Designing a minibinder against a thioredoxin-like fold protein

How does a small helical protein grip a surface that mixes aromatic rings, exposed backbone and charged side chains? Rings need nonpolar cover, backbone needs well-aligned hydrogen bonds, and charges need partners or water. This is the problem posed by our target, a thioredoxin-like fold domain-containing protein from Bacillota. All structures here are computer models, and all binding effects are predicted from them rather than measured.

Target sequence: MKNVVMLITDWCPHCKRASSWMEELINENPEYSKVEVRVIDEEKEPEAAKKYDYYYVPTYYVGETKVHEGVPTKEIVKNVFEKALE

Starting binder, 71 residues: MTFEEMFERFMRRVEELSDEELERKMEAMPAASGFLALSKRGRRVFVEVVAEEEGEEALRRRFEEYARALQ

This is the structural model for those sequences.
Amino acid sequence: MKNVVMLITDWCPHCKRASSWMEELINENPEYSKVEVRVIDEEKEPEAAKKYDYYYVPTYYVGETKVHEGVPTKEIVKNVFEKALE
Amino acid sequence: MTFEEMFERFMRRVEELSDEELERKMEAMPAASGFLALSKRGRRVFVEVVAEEEGEEALRRRFEEYARALQ
């Protein structure tokens, strides 16, 4: 199981939607709660965020691999959990 | 007003909308939705590219269009 990093900004509505979908997905499949997701807000943790290469939010990394960048869907968020559980 | 100040005002209005209202507006206005997905670095690049290619007045008009879409 791999760790997940989620890059966000504090103003981004797409990041809020992704977070809501993560909650929905965990309620639908509790196995997803085993995935540790570290949320890095680029305004609150700028030095940590600078280590990642992205221009859109939310951006998801599974391990060292960027699996999504930009406007998400619920299926995209589900795929992030699936890749982390592989 | 600087672009940074206009951006901050724009984001304050975004914060005032409920999640449901914002979702509805983003679905209706794809250009504004894409703009809201930019990270801080992404926004800096967008501003620089538009200012270089179209001029600062065009950049201001684009930003005003996005802000109006969320009113």

At the start, binder helix 1 meets target Trp11, helices 2 and 3 cover target Pro13 and His14, and the stretch leading into helix 4 follows target Asp53 through Val57. Every swap is in the binder, and each variant is compared with the baseline, the best design so far.

1. Problem: Consider tryptophan in place of Leu36 and methionine in place of Ser39. Do they raise, lower or preserve binding? Solution: They lower predicted binding sharply. Leu36 rests against target Pro13, while Ser39 hydrogen-bonds to the backbone of target Tyr55. The variant cannot be placed reliably, so crowding and the lost hydroxyl are only plausible causes.

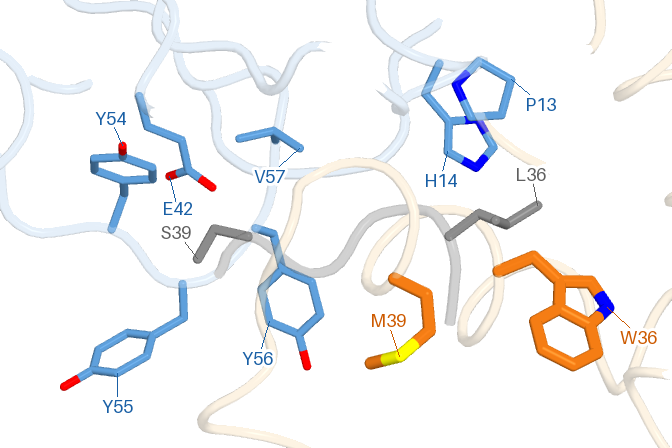
Tryptophan in place of Leu36 and methionine in place of Ser39, overlaid on the baseline pose, with old side chains gray, new ones orange and target residues, including Pro13 and Tyr55, blue. Each close-up shows one of several predicted models, with close polar atoms joined by dashes; the text follows the consensus of the predictions, so the two can differ.

2. Problem: Would arginine in place of Glu15 be a gain or a loss? Solution: Neither, by prediction. Glutamate lies against target Trp11, whereas arginine only grazes it, suggesting that this contact matters little. The baseline stays.

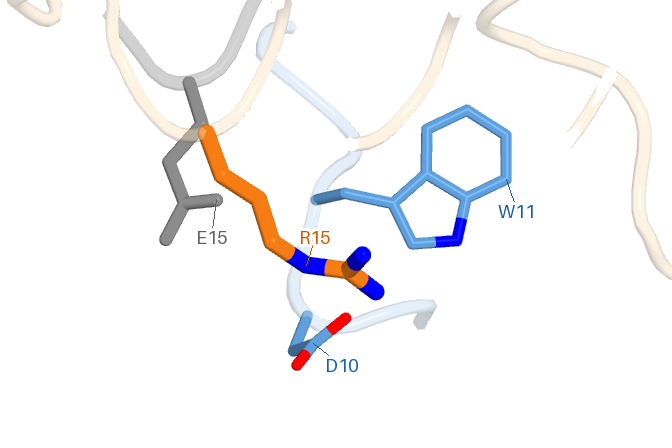
Arginine in place of Glu15, beside target Asp10 and Trp11.

3. Problem: What is the effect of glutamine in place of Ser33 with threonine in place of Arg41? Solution: Negative, as modelled. Ser33 hydrogen-bonds to target His14, and Arg41 pairs with target Asp53 while leaning on target Tyr55. Threonine cannot form that salt bridge, but the variant's pose is uncertain and either swap could be responsible.

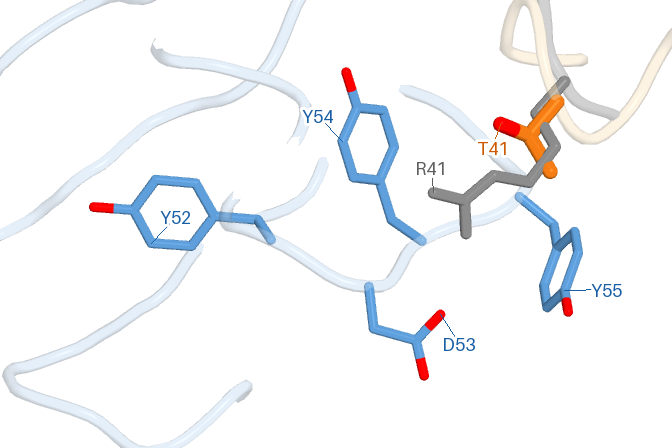
Threonine in place of Arg41, near target Asp53 and Tyr55.

4. Problem: With isoleucine in place of Met26 and threonine in place of Ser39, does the binder hold on more or less avidly? Solution: Less avidly, the prediction suggests. Met26 covers target Pro13 and His14, and Ser39 nestles against target Tyr54 and Tyr55. Both replacements branch near the backbone and may fit awkwardly, though there is no dependable pose to check.

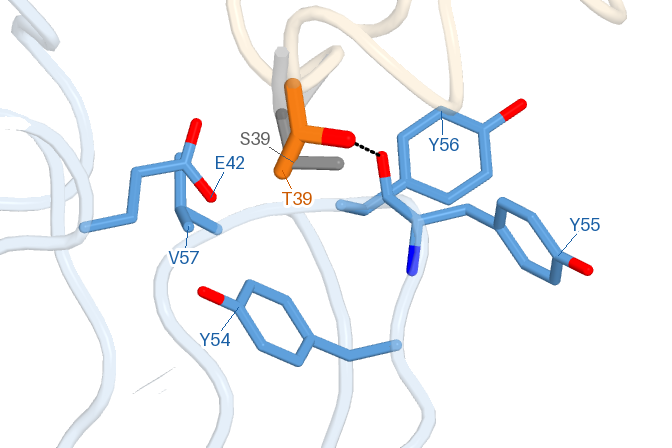
Threonine in place of Ser39, near target Tyr54, Tyr55 and Tyr56.

5. Problem: Is arginine in place of Lys40 affinity-enhancing, affinity-reducing or affinity-neutral? Solution: Neutral, as computed. The backbone hydrogen bond to target Glu42 persists, and arginine adds a salt bridge to target Glu43. Perhaps that pairing only just repays the cost of shedding water. Lys40 stays.

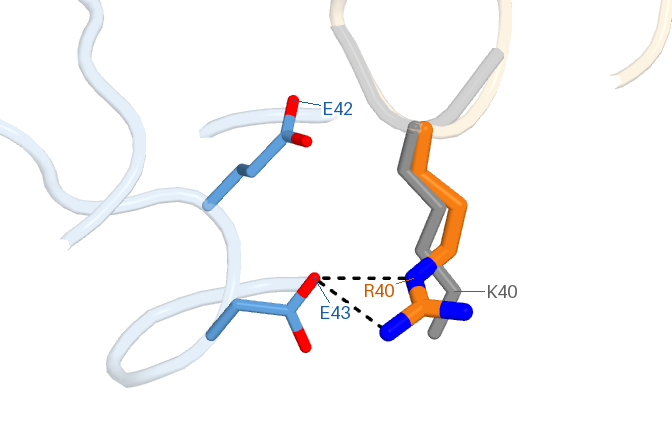
Arginine in place of Lys40, beside target Glu42 and Glu43.

6. Problem: Rank serine in place of Met11 against the baseline: which binds more strongly? Solution: Neither; they are predicted to be about equal. Serine still touches target Trp11, so methionine's length seems dispensable. The baseline is unchanged.

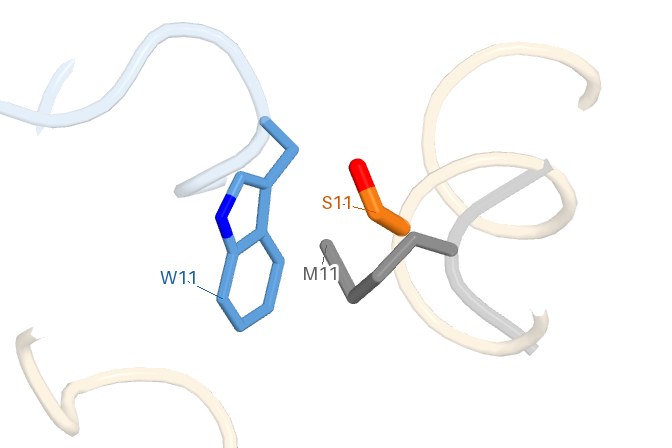
Serine in place of Met11, beside target Trp11.

7. Problem: Does aspartate in place of Ala37 raise, lower or preserve binding? Solution: It lowers predicted binding. Ala37 makes a backbone-to-backbone hydrogen bond with target Val57. So close an approach may leave little room for a larger, charged group, although the variant's placement is unresolved.

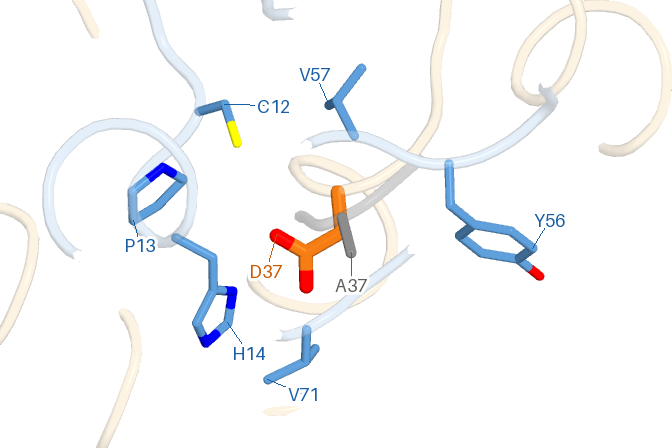
Aspartate in place of Ala37, near target His14, Tyr56 and Val57.

8. Problem: Would phenylalanine in place of Met11 be a gain or a loss? Solution: Neither is expected. The ring meets target Trp11 as methionine does, and binder Lys40 gains contact with target Glu42. Extra aromatic surface apparently buys nothing here, and the swap is dropped.

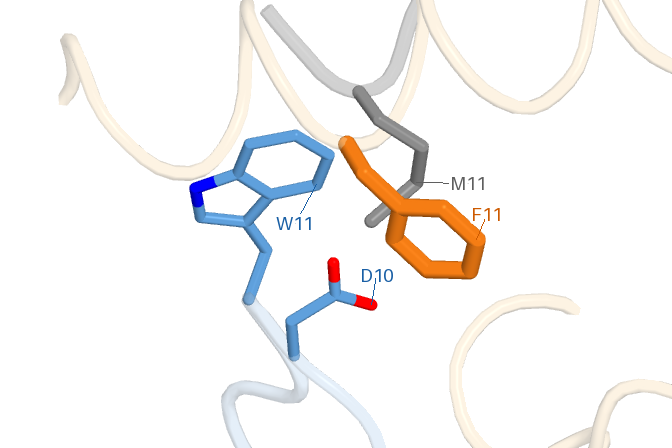
Phenylalanine in place of Met11, beside target Asp10 and Trp11.

9. Problem: What is the effect of tyrosine in place of Gly42? Solution: Negative, by prediction. Glycine just brushes target Tyr55, and the variant has no trustworthy pose. A bulky ring may obstruct the approach of helix 4.

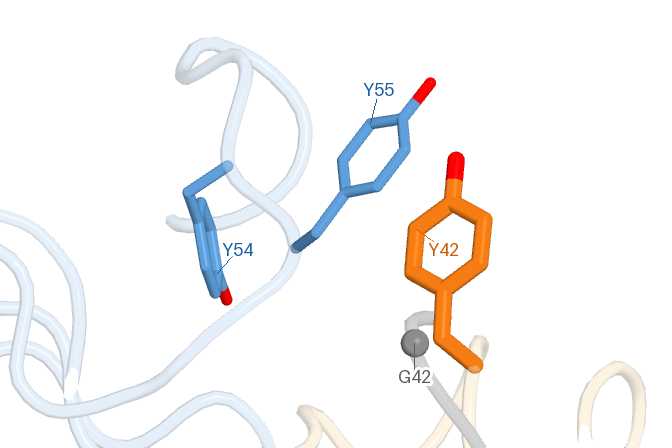
Tyrosine in place of Gly42, near target Tyr54 and Tyr55.

10. Problem: With serine in place of Met29, is binding more or less avid? Solution: Far more avid, the model suggests. Neither residue keeps steady contact with the target, so contacts do not explain this. A small polar residue may help this binder loop position the neighbouring helices. Ser29 enters the baseline.

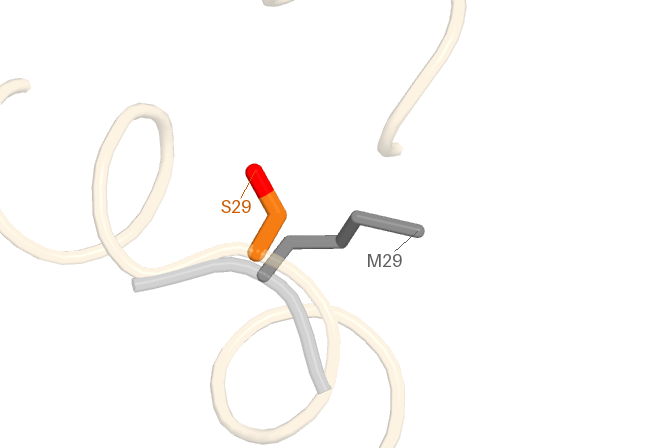
Serine in place of Met29, with no target residue near enough to show.

11. Problem: How would you categorise serine in place of Lys40? Solution: Affinity-neutral, as predicted. Serine keeps the backbone hydrogen bond to target Glu42 and also bonds to it through its hydroxyl. Since lysine, arginine and serine fare alike, their shared backbone contact may be what counts. Lys40 remains.

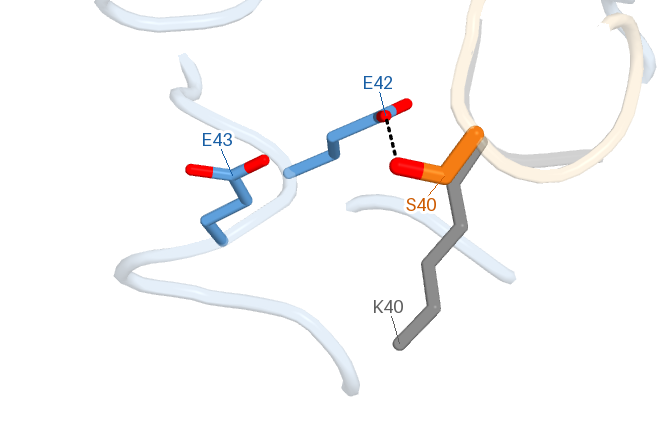
Serine in place of Lys40, beside target Glu42 and Glu43.

12. Problem: Which binds more strongly, the baseline or a variant with glycine in place of Met11 and leucine in place of Gly42? Solution: The baseline, by a wide predicted margin. Gly11 nearly loses touch with target Trp11, while Leu42 presses against target Tyr55 and Tyr56. Binder Lys40 and Arg43 gain contacts with target Glu43 and Trp11, respectively. However, binder Asp19 and Arg41 lose their salt bridges to target Lys16 and Asp53, and binder Val45 leaves target Tyr55. The binder seems to shift, though neither swap can be blamed alone.

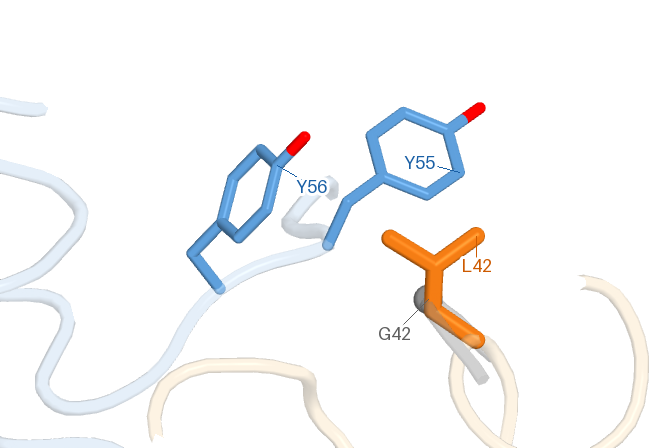
Leucine in place of Gly42, beside target Tyr55 and Tyr56.

13. Problem: Consider isoleucine in place of Phe10 with arginine in place of Glu15. Is binding raised, lowered or preserved? Solution: Raised, according to the model. Position 10 has no lasting target contact before or after. Glu15 has none in this baseline either, while Arg15 skims target Asp10 and Trp11. Arginine alone is neutral in variant 2, so altered packing within the binder may contribute, but the baseline differs and the credit remains unassigned. Both swaps carry forward.

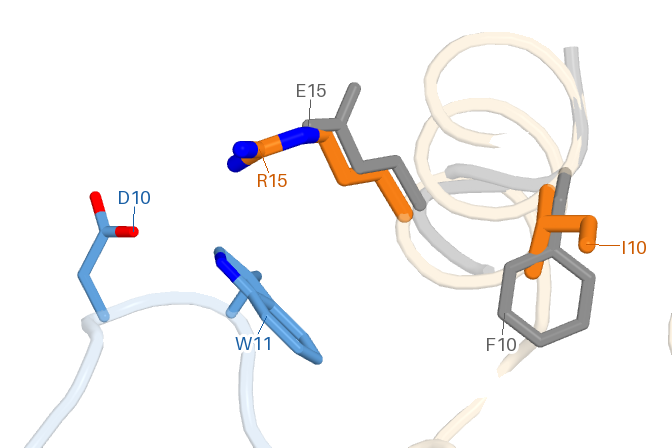
Isoleucine in place of Phe10 and arginine in place of Glu15, with target Asp10 and Trp11.

14. Problem: Is tyrosine in place of Val45 a gain or a loss? Solution: A predicted loss. Both side chains sit against target Tyr55, so the contacts offer no clear reason. Compact valine may simply fit better, and it stays.

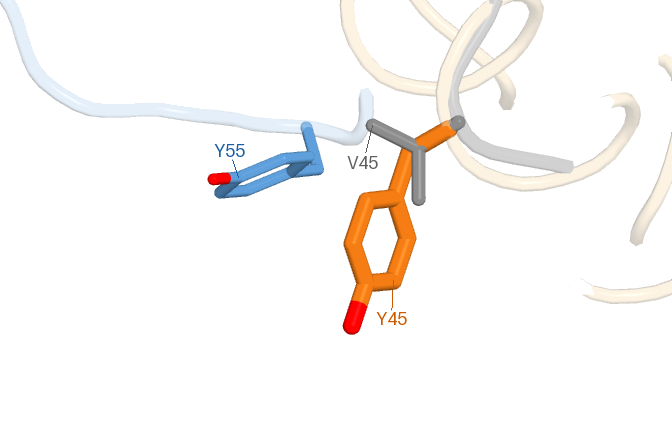
Tyrosine in place of Val45, beside target Tyr55.

15. Problem: What is the effect of lysine in place of Met11? Solution: Positive, as computed. Lysine keeps the contact with target Trp11 and adds a salt bridge to target Glu43, while binder Val14 also settles against the tryptophan. Lysine offers both a hydrocarbon stem and a charged tip. With serine and phenylalanine neutral earlier, the charge is the likely advantage. Lys11 joins the baseline.

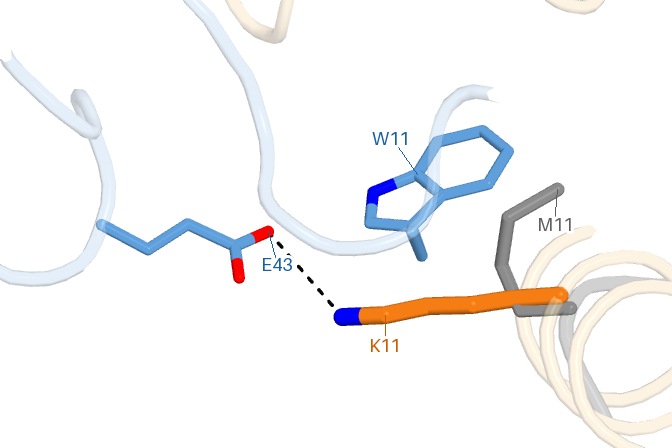
Lysine in place of Met11, with target Trp11 and Glu43.

16. Problem: With glutamate in place of Ser33, does the binder bind more or less avidly? Solution: Apparently neither; predicted binding looks unchanged. The backbone hydrogen bond to target His14 survives, while the side-chain hydrogen bond gives way to packing against that histidine, perhaps an even trade. Ser33 is retained.

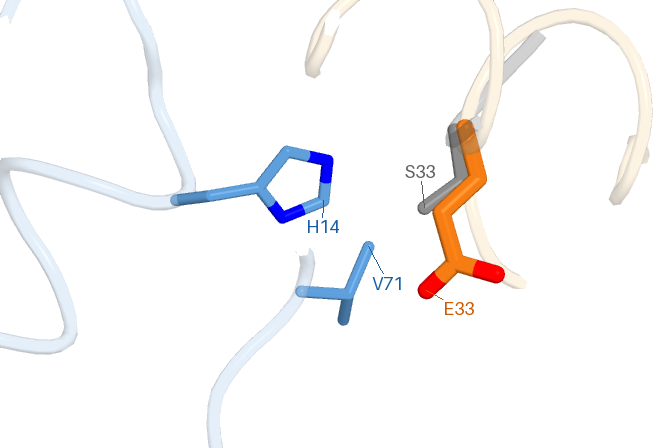
Glutamate in place of Ser33, near target His14 and Val71.

17. Problem: Are glutamate in place of Lys11 and asparagine in place of Asp19 together enhancing, reducing or neutral? Solution: They greatly reduce predicted affinity. Glu11 still meets target Trp11 but forfeits the salt bridge to target Glu43. Asn19 loses the bridge to target Lys16 and hardly reaches it. Binder Phe7 also leaves target Trp11 as binder Arg43 arrives. Lost charge pairing probably explains the drop, though each swap's share is unknown. Neither is kept.

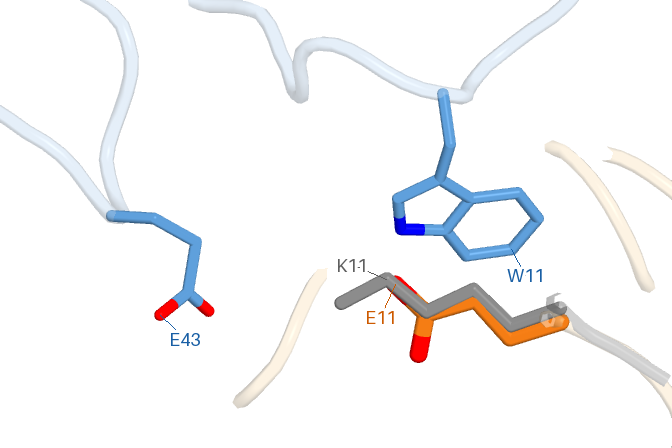
Glutamate in place of Lys11, with target Trp11 and Glu43.

18. Problem: Rank tyrosine in place of Ala37 against the baseline: which is stronger? Solution: The baseline is predicted to bind far more strongly. Tyrosine keeps the backbone bond to target Val57 and reaches target Tyr56, and binder Arg15 pairs with target Glu43. Yet target His14 loses its contact with binder Met26 and its bond to the backbone of binder Ser33, and binder Phe7 parts from target Trp11. As with aspartate, a larger residue seems hard to accommodate.

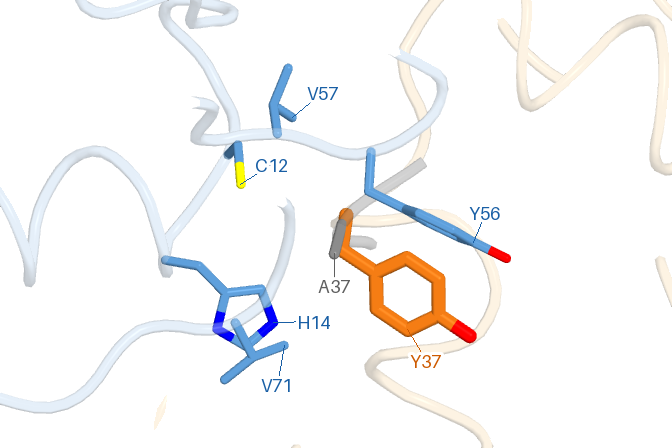
Tyrosine in place of Ala37, near target His14, Tyr56 and Val57.

The best design overall is variant 15, which carries Ile10, Lys11, Arg15 and Ser29. Its interface is modelled with confidence, and it is predicted to bind far better than the start.

Final sequence: MTFEEMFERIKRRVRELSDEELERKMEASPAASGFLALSKRGRRVFVEVVAEEEGEEALRRRFEEYARALQ

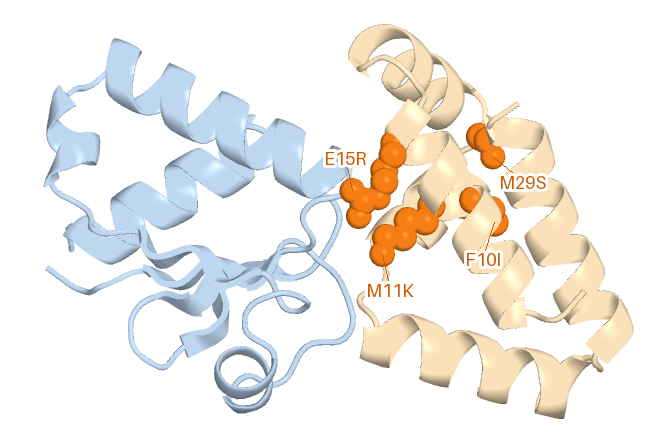
The final complex, with the target pale blue, the binder pale orange and the side chains that differ from the start as orange spheres.

What, then, does this target want? The predictions favor surrounding target Trp11 with nonpolar surface, supplied by binder Phe7, Val14, Leu36 and the long side chains of Lys11 and Arg15. Hydrophobic binder Leu22, Met26 and Leu36 cover target Pro13, and binder Ser33 hydrogen-bonds to target His14. The favored design also matches charges: binder Lys11, Arg15 and Arg41 pair with target Glu43, Asp10 and Asp53, and binder Asp19 and Glu23 with target Lys16 and Arg17.

Along the target's tyrosine-rich loop, the predictions favor compact binder residues: Ala37 and Ser39 for backbone pairing on either side of Leu38, and Gly42 and Val45 beside target Tyr55. They also prefer serine to methionine at binder position 29, despite its lack of steady contact, and tolerate several side chains at position 40. They argue against added bulk at binder positions 37, 42 and 45, and against giving up the charge pairs at 11 and 19 together.